# Refining an antibody against a cytosolic protein from Bacilli

The target is a small cytosolic protein from Bacilli, possibly one domain of a larger one. The site is largely helical, with a glutamate-rich stretch lying beside hydrophobic side chains and loops.

Target sequence: MKTFYDVQQLLKRFGMIVYTGNRLGDLELMEEELQEIYEMKMLEQDNYLVAKMILRNEISRERDKHESNN

Starting antibody Fv: VH: QVQLQESGPGLVKPSETLSLTCTVSGGSISNAKLTWIRQPPGKGLEWIGYIVDGGSPNYNPSLKSRVTISVDTSKSQFSLKLSSVTAADTAVYYCATRYYDRGRGYVRTDVWGHGTTVTVSS VL: DIQMTQSPSSVSASVGDRVTITCRASQGIYSFLAWYQQKPGKAPKLLIYAASRLQSGVPSRFSGSGSGTDFTLTISSLQPEDFATYYCQQKYNGTATFGQGTKVEIK

A model of the two together, with the target as the first chain:
């Protein structure tokens, strides 16, 4: 687990469909799904924490873009 | 096809412990979120808590001091105990599972029991 | 604790009407929100999760939107089988809280 692509591939295995048109909304959806599979013990803690960090970094980056464009 | 059925006494005296069992058939309770929800007569839904086998339970803070949820994988069951009951605990009690169905490409699946009425009365 | 407030408490509507139900969280919950349908004497049925994702087998006339604190469930064209009570539920931080419900009934 190293990249955002790795998080996408992980969630795709659980039926997560790539959602286009609203990147911030897609990232927040991925964060909820990631938490769900972790709570179900379908994901090891180390992988969860790394994936969560990757998603939080992407969300922060996307929010900075939205603030700059206002 | 996963099915859930609640069982236990329909009448419980005040101050005693309410005890219910949910039996899961047609599937495994491993890697599933095992949940209890209740609904008082004429009122809305109240989440009680959940457990995953091998994990610590998560409880509604308003009930946490009185509630215990446990799982028995060998019997394909999970249970609810609610201590020190009062008339306010009269409700329909539902069990529910959420899991990813591997036979369908890991489709997220929600299944609820039919509910069982528990009355707390002297 | 996160409180969930639904509006309206009830809606009188006719078949074919567009129905909108709102849910407000007492604090930010991102998109960690679900919508349920419940008919009398029946267990609730999951309609929408993650604020906007339609559960498998749920008709496309149902849609959800919102993030943060304000969320909406919309039924684009009400059908006879849609007369029911609808609940939102947050699942932020491993806890869950239901709204008080919105009853959709025949006008």
């Amino acid at each position: 687990m190293k990249t955002f692509y790795d998080v996408q591939q992980l969630l795709k295995r659980f039926g997560m469909i790539v959602y286009t048109g609203n990147r911030l909304g897609d990232l927040e959806l991925m964060e909820e799904e990631l938490q769900e599979i972790y709570e179900m013990k379908m994901l090891e803690q180390d992988n969860y924490l790394v994936a969560k960090m990757i998603l939080r970094n992407e969300i922060s980056r996307e929010r900075d873009k939205h603030e700059s464009n206002n | 096809q996963v099915q859930l059925q609640e069982s236990g006494p329909g009448l419980v005296k005040p101050s005693e412990t309410l005890s219910l069992t949910c039996t899961v058939s047609g599937g495994s309770i491993s890697n599933a979120k095992l949940t209890w929800i209740r609904q008082p007569p004429g009122k809305g839904l109240e989440w009680i808590g959940y457990i995953v086998d091998g994990g610590s339970p998560n409880y509604n803070p308003s009930l946490k001091s009185r509630v215990t949820i446990s799982v028995d994988t060998s019997k394909s069951q999970f249970s609810l105990k609610l201590s020190s009951v009062t008339a306010a605990d009269t409700a329909v009690y539902y069990c529910a599972t959420r899991y990813y169905d591997r036979g369908r490409g890991y489709v997220r699946t929600d299944v609820w029991g039919h509910g069982t009425t528990v009355t707390v009365s002297s | 604790d996160i409180q969930m407030t639904q509006s309206p408490s009830s809606v009188s509507a006719s078949v074919g009407d567009r129905v909108t139900i709102t849910c407000r969280a007492s604090q930010g919950i991102y998109s960690f929100l679900a919508w349920y349908q419940q008919k009398p004497g029946k267990a609730p049925k999951l309609l929408i999760y993650a604020a906007s994702r339609l559960q498998s087998g749920v008709p496309s006339r149902f849609s959800g939107s919102g993030s943060g604190t304000d969320f909406t469930l919309t039924i684009s064209s009400l059908q006879p089988e849609d007369f029911a009570t609808y609940y939102c539920q947050q699942k932020y931080n491993g806890t869950a809280t239901f709204g008080q419900g919105t009853k959709v009934e025949i006008k």

Numbering is sequential along each chain, not by an antibody scheme. All structures and effects here were computed, by predicting each complex and assessing its interface, rather than measured.

In the starting model, heavy-chain Lys33, Arg98 and Arg108 and light-chain Lys91 formed salt bridges among target Glu33, Glu36 and Glu39. Heavy-chain Val52 and Tyr100 lay against target Met40. Each trial was built on and compared with the baseline, the best design up to that point.

## 1. Light-chain F32W

F32W in CDR-L1 was predicted to be neutral. Phe32 had rested against target Glu31, Glu32 and Gln35. Tryptophan, whose ring can donate a hydrogen bond, gained one to the backbone of target Glu28 but left Gln35, while light-chain Lys91 lost its salt bridge to target Glu36. Gains and losses may have cancelled, and the baseline stayed.

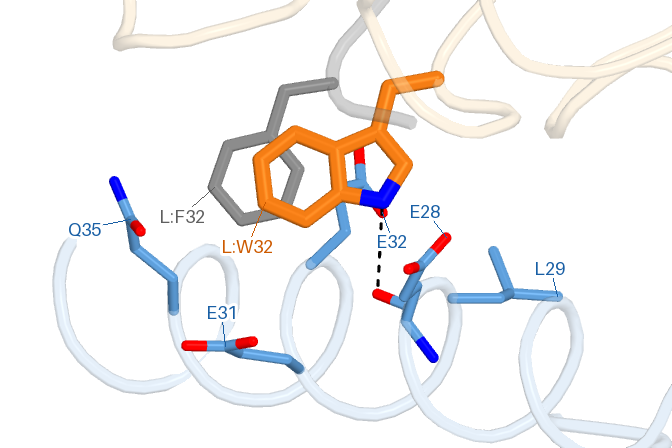
Light-chain F32W near target Glu28, Glu31, Glu32 and Gln35, with the old side chain gray, the new one orange and target residues blue, as in all close-ups. Here and below, any dashes link polar atoms that lie close in one sampled model; the text counts only contacts that most of the models share.

## 2. Heavy-chain K33N/G55S

With K33N/G55S, predicted binding was weaker. Lys33 in CDR-H1 had bridged to target Glu36 and Glu39, whereas Gly55 in CDR-H2 only grazed target Lys41. The variant could not be placed reliably. Neutral asparagine cannot replace a salt bridge, which is a plausible cause, though serine may also have contributed.

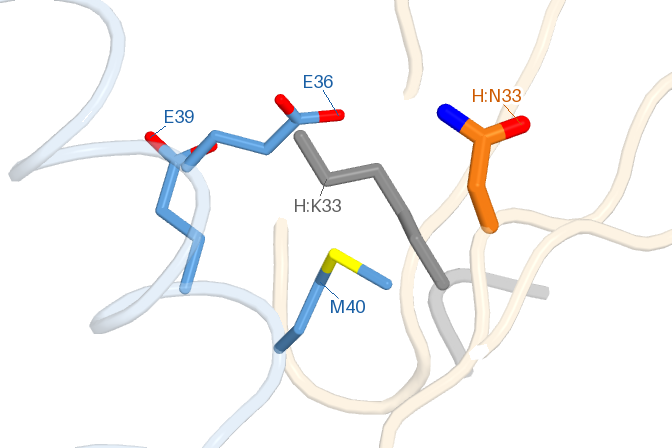
Heavy-chain K33N with target Glu36, Glu39 and Met40.

## 3. Heavy-chain V52D/Y100K

V52D/Y100K ranked much lower. Val52 in CDR-H2 had touched target Met40 and Lys41. Tyr100 in CDR-H3 had covered target Ile37, Met40 and Met42 and hydrogen-bonded to Glu33. No dependable binding geometry emerged. Both changes put charge against a hydrophobic patch, but this trial could not separate their effects.

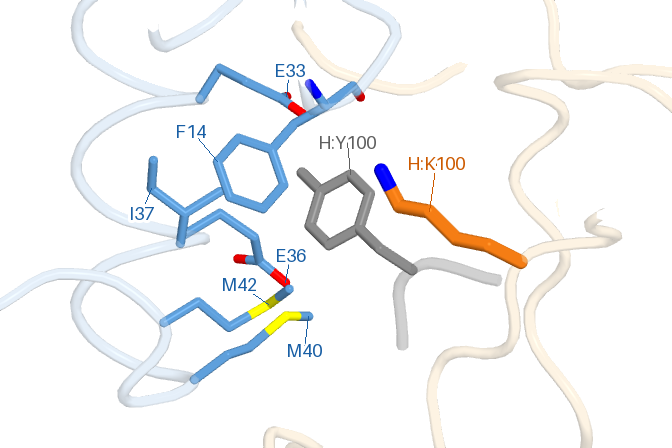
Heavy-chain Y100K, laid onto the earlier design's pose, with target Glu33, Ile37, Met40 and Met42.

## 4. Heavy-chain G105Y/light-chain Y30R

Heavy-chain G105Y with light-chain Y30R was predicted to bind much more tightly. In CDR-H3, Gly105 had scarcely reached target Arg13 and Gly15, and tyrosine now lay against both. Neighbouring heavy-chain Tyr106 gained a backbone-to-backbone hydrogen bond with target Arg13.

In CDR-L1, Tyr30 had only skimmed the target, whereas arginine formed a salt bridge with target Glu31, despite the like charge of target Arg56 nearby. Two marginal positions became real contacts, so neither can take sole credit. This design became the baseline.

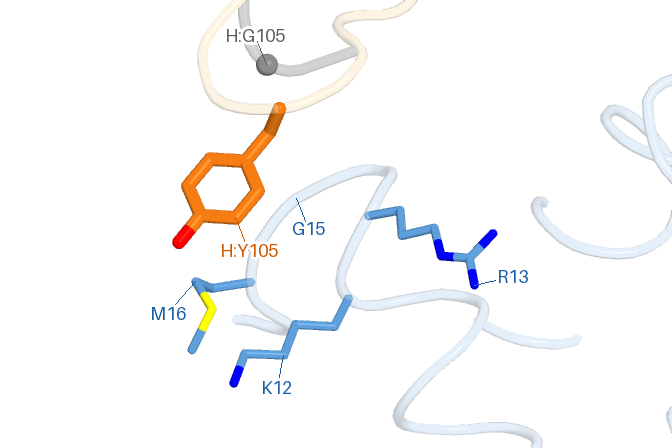
Heavy-chain G105Y with target Lys12, Arg13, Gly15 and Met16.

## 5. Heavy-chain G55Q

G55Q was predicted to be deleterious. Glutamine made fuller contact with target Lys41 than glycine had, and heavy-chain Asp53 gained a backbone hydrogen bond to it, although heavy-chain Asn31 left target Met42. These contacts do not explain the decline. Glycine may permit a CDR-H2 shape that other residues strain.

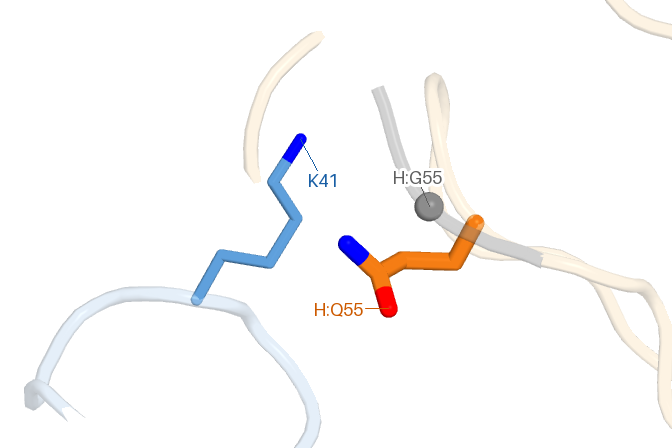
Heavy-chain G55Q beside target Lys41.

## 6. Heavy-chain Y106W

Y106W left predicted binding essentially unchanged. Tryptophan kept this CDR-H3 position against target Phe14, but lost tyrosine's contact with target Met42 and the backbone hydrogen bond to target Arg13. A larger ring apparently offered no advantage, and Tyr106 stayed.

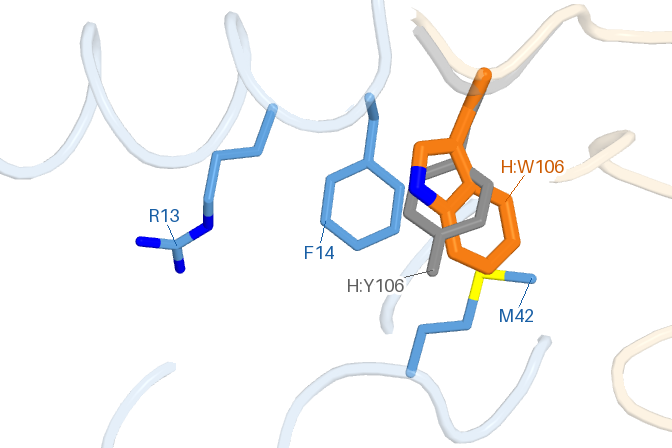
Heavy-chain Y106W with target Arg13, Phe14 and Met42.

## 7. Heavy-chain Y50L/G55K

Predicted binding was much weaker with Y50L/G55K, both in CDR-H2. Tyr50 had brushed target Glu39, and leucine made no consistent contact. Lys55 only grazed that glutamate, forming no salt bridge. Elsewhere, light-chain Lys91 lost a bridge to target Glu32 and heavy-chain Arg98 left target Met40. Since both original residues were peripheral, the damage may have been indirect, through loop shape.

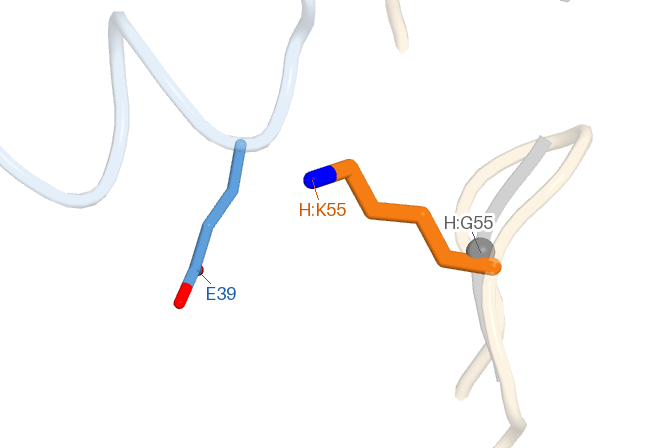
Heavy-chain G55K near target Glu39, with the old binder laid onto the new pose.

## 8. Heavy-chain Y100K

On its own, Y100K was predicted to be neutral. Lysine gave up most of tyrosine's hydrophobic contacts but still touched target Ile37, and it replaced the hydrogen bond to target Glu33 with a salt bridge. Charge pairing seemingly offset the lost surface. This casts suspicion on V52D in trial 3, although the baseline differed then. Tyr100 was retained.

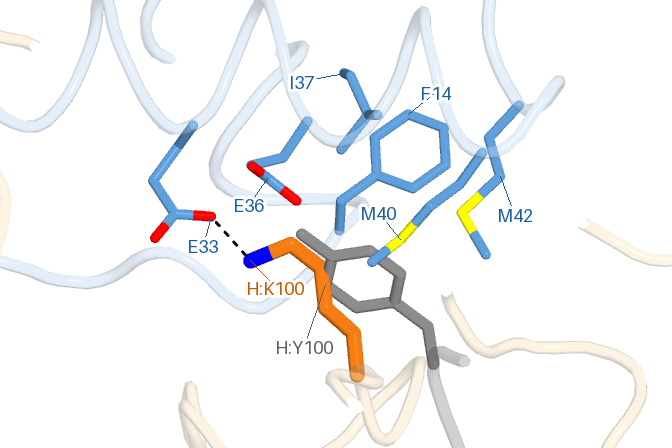
Heavy-chain Y100K with target Phe14, Glu33, Ile37, Met40 and Met42.

## 9. Heavy-chain R108Y/light-chain K91Y

Heavy-chain R108Y with light-chain K91Y was predicted to be strongly deleterious. Arg108 in CDR-H3 had paired with target Glu32 and Glu33, and Lys91 in CDR-L3 with target Glu32 and Glu36. Tyr108 hardly reached the target and Tyr91 held no lasting contact. Heavy-chain Arg98 also lost its bridge to target Glu36. Stripping positive charge from this acidic face probably explains the drop, though each change's share is unknown.

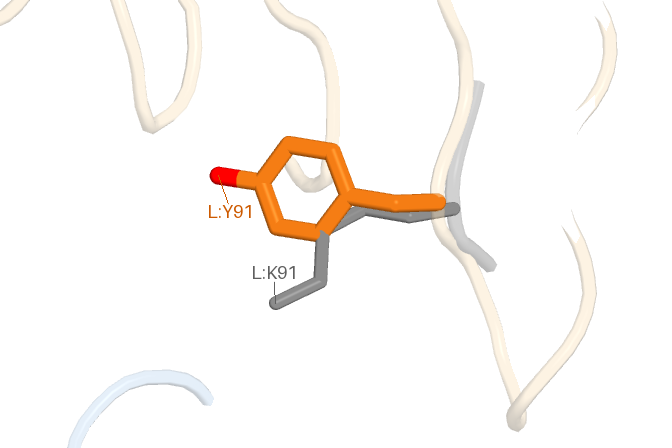
Light-chain K91Y, with the old binder laid onto the new pose and no target residue close enough to draw.

## 10. Heavy-chain N31G

N31G in CDR-H1 ranked level with the baseline and was not kept. Asn31 had hydrogen-bonded to the backbone of target Met40 and touched target Met42, whereas glycine made only glancing contact with either. Those interactions evidently counted for little in the prediction.

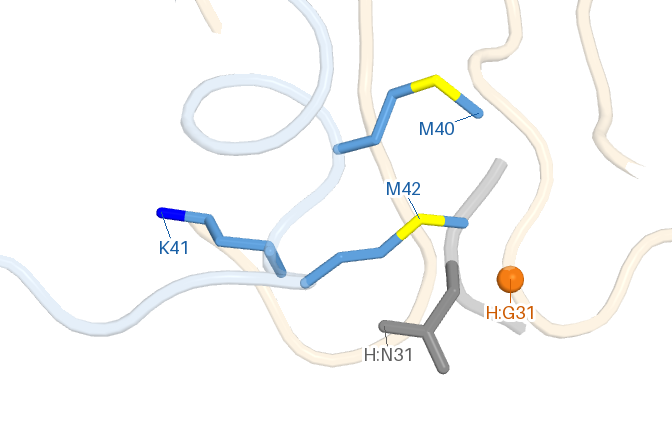
Heavy-chain N31G with target Met40, Lys41 and Met42.

## 11. Heavy-chain Y106R/light-chain S31Y

Heavy-chain Y106R with light-chain S31Y was predicted to bind more weakly. Arg106 still met target Phe14 but lost target Met42 and the backbone bond to target Arg13. In CDR-L1, Tyr31 exchanged serine's hydrogen bond to target Glu28 for one to Glu31, lying against both. Tryptophan at heavy-chain 106 had lost the same contacts without penalty, so the cause may instead be arginine's charge near target Arg13, or the bulk of Tyr31.

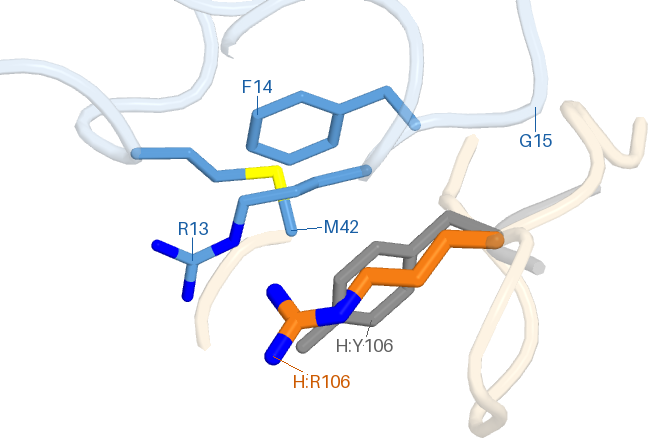
Heavy-chain Y106R with target Arg13, Phe14, Gly15 and Met42.

## 12. Heavy-chain Y99T/light-chain R30W

Heavy-chain Y99T with light-chain R30W ranked far lower. Position 99 in CDR-H3 only brushed target Met40, before and after. Trp30 gave up arginine's salt bridge to target Glu31 and settled against target Leu24, Gly25 and Glu28, and the antibody shifted on the target. Losing the bridge is a likely factor, but Tyr99 may also have supported its loop.

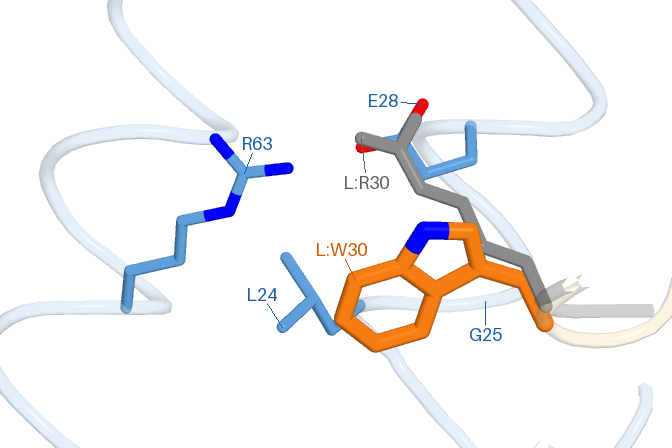
Light-chain R30W with target Leu24, Gly25, Glu28 and Arg63, the old binder laid onto the new pose.

## 13. Heavy-chain R98E

R98E in CDR-H3 made predicted binding much weaker. Arg98 had formed a salt bridge with target Glu36 and leaned against target Met40. Glutamate lost both and placed a negative charge beside Glu36, and neighbouring contacts rearranged. Because this change came alone, it is the clearest evidence that this acidic face disfavors an acidic partner.

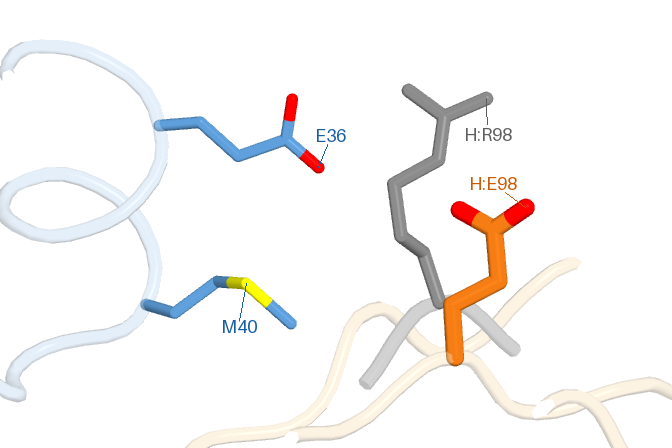
Heavy-chain R98E with target Glu36 and Met40.

## 14. Light-chain R53H

R53H in CDR-L2 was predicted to be beneficial. Arg53 had touched target Leu29 and, in this baseline, bridged to target Glu33. Histidine kept only the leucine contact. Elsewhere, heavy-chain Tyr105 gained contact with target Ile17, while heavy-chain Asn31 lost its hold. The contacts give no clear explanation, though a compact, mostly uncharged ring may fit better beside leucine. The change joined the baseline.

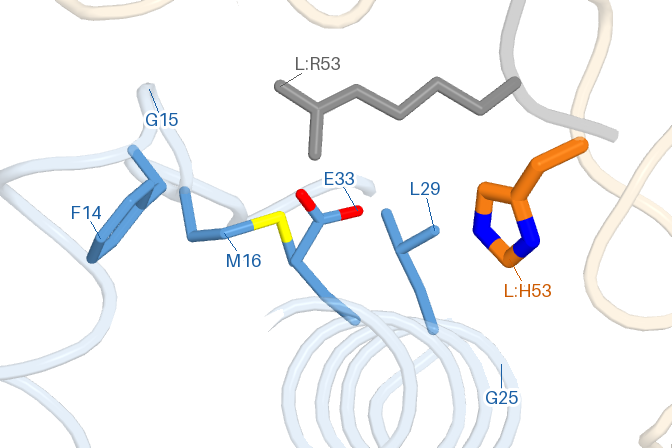
Light-chain R53H with target Gly25, Leu29 and Glu33.

## 15. Heavy-chain G55Q/light-chain A50N

Heavy-chain G55Q with light-chain A50N was predicted to bind far more weakly. This time Gln55 scarcely met target Lys41. In CDR-L2, Ala50 had sat against target Leu29 and Glu32, but asparagine only skimmed them. G55Q had already been unfavorable alone, on an earlier baseline, and a larger, polar residue in alanine's place may have added to the cost.

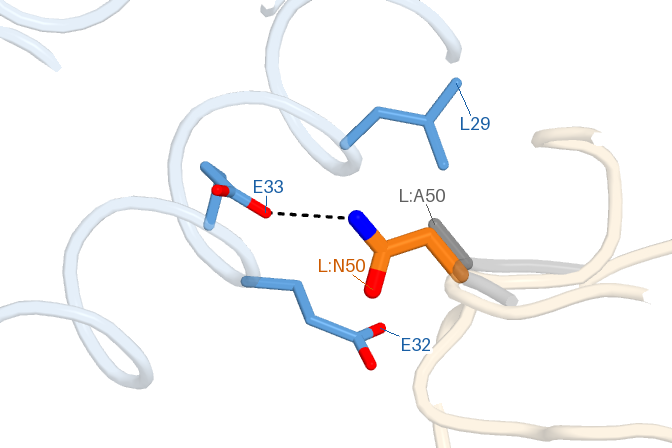
Light-chain A50N with target Leu29, Glu32 and Glu33, the old binder laid onto the new pose.

## 16. Heavy-chain V52G/light-chain G94N

Heavy-chain V52G with light-chain G94N ranked well below the baseline. Glycine removed the side chain that had met target Met40 and Lys41, while Gly94 in CDR-L3 had been at the fringe of target Gln35 and Glu39. The variant's placement was too uncertain to interpret. Both trials replacing Val52 ended this way, suggesting that it matters, but neither isolated it.

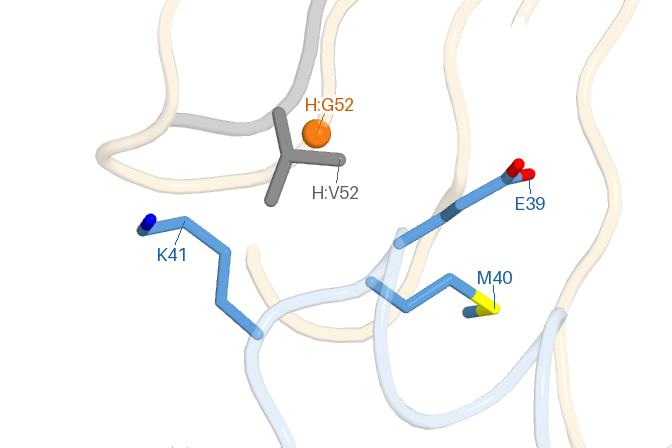
Heavy-chain V52G, laid onto the earlier design's pose, with target Glu39, Met40 and Lys41.

## 17. Light-chain S31T

S31T was predicted to be neutral, leaving the baseline in place. Threonine stayed against target Glu28 but did not keep serine's hydrogen bond to it. That bond appears dispensable when a similarly small residue fills the position.

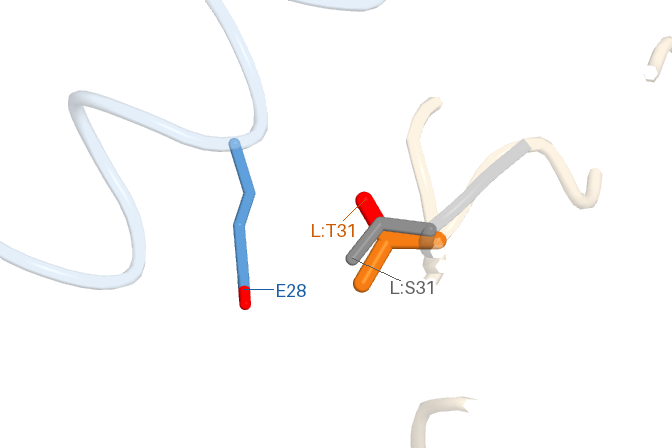
Light-chain S31T beside target Glu28.

## 18. Heavy-chain R108D/light-chain H53F

Predicted binding weakened with heavy-chain R108D and light-chain H53F. Asp108 lost arginine's bridges to target Glu32 and Glu33 and made no stable contact. Heavy-chain Arg98 switched its bridge from target Glu36 to Glu32. Phe53 kept target Leu29 and added Gly25. The charge reversal is the likelier cause, although the ring swap was not tested separately.

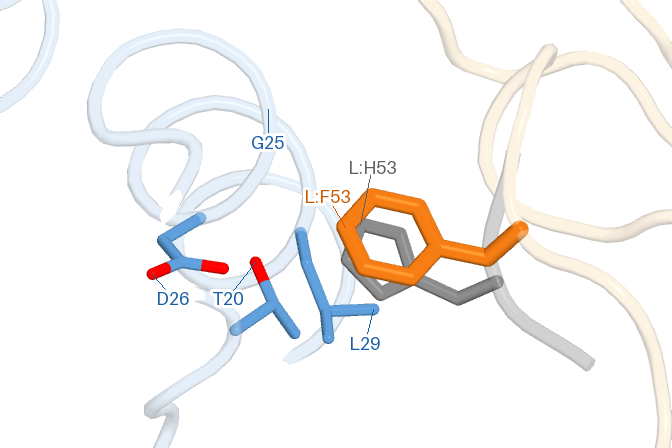
Light-chain H53F with target Thr20, Gly25, Asp26 and Leu29.

## What this target wants from a binder

The best design came from trial 14 and carried heavy-chain G105Y and light-chain Y30R/R53H. It ranked far higher than the start, with moderate confidence in its predicted interface.

Final sequence: VH: QVQLQESGPGLVKPSETLSLTCTVSGGSISNAKLTWIRQPPGKGLEWIGYIVDGGSPNYNPSLKSRVTISVDTSKSQFSLKLSSVTAADTAVYYCATRYYDRGRYYVRTDVWGHGTTVTVSS VL: DIQMTQSPSSVSASVGDRVTITCRASQGIRSFLAWYQQKPGKAPKLLIYAASHLQSGVPSRFSGSGSGTDFTLTISSLQPEDFATYYCQQKYNGTATFGQGTKVEIK

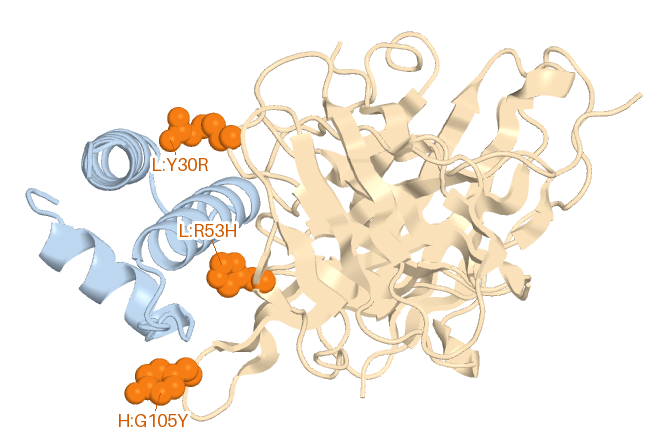
The final complex, with the target pale blue, the binder pale orange and side chains that differ from the start as orange spheres.

The predictions favor long, positive side chains facing the target's glutamates: heavy-chain Lys33 at Glu36 and Glu39, Arg98 at Glu36 and Arg108 at Glu32 and Glu33, with light-chain Lys91 at Glu36 and Arg30 at Glu31. Of these, only Arg98 was tested alone.

Around the charges, they favor hydrophobic or ring-bearing residues: heavy-chain Val52 at target Met40, Tyr105 near target Ile17, and tyrosine or tryptophan at 106 against target Phe14. Heavy-chain 100 accepted tyrosine or lysine, both able to engage target Glu33. Beside target Leu29, the models preferred light-chain Ala50 and compact His53, so not every salt bridge was worth keeping. Light-chain 31 tolerated serine or threonine, and light-chain 32 phenylalanine or tryptophan.

The predictions argue against acidic or neutral replacements for the central basic residues, and against replacing heavy-chain Gly55, since every variant that did so ranked lower. Extra contacts alone were no guarantee of stronger predicted binding.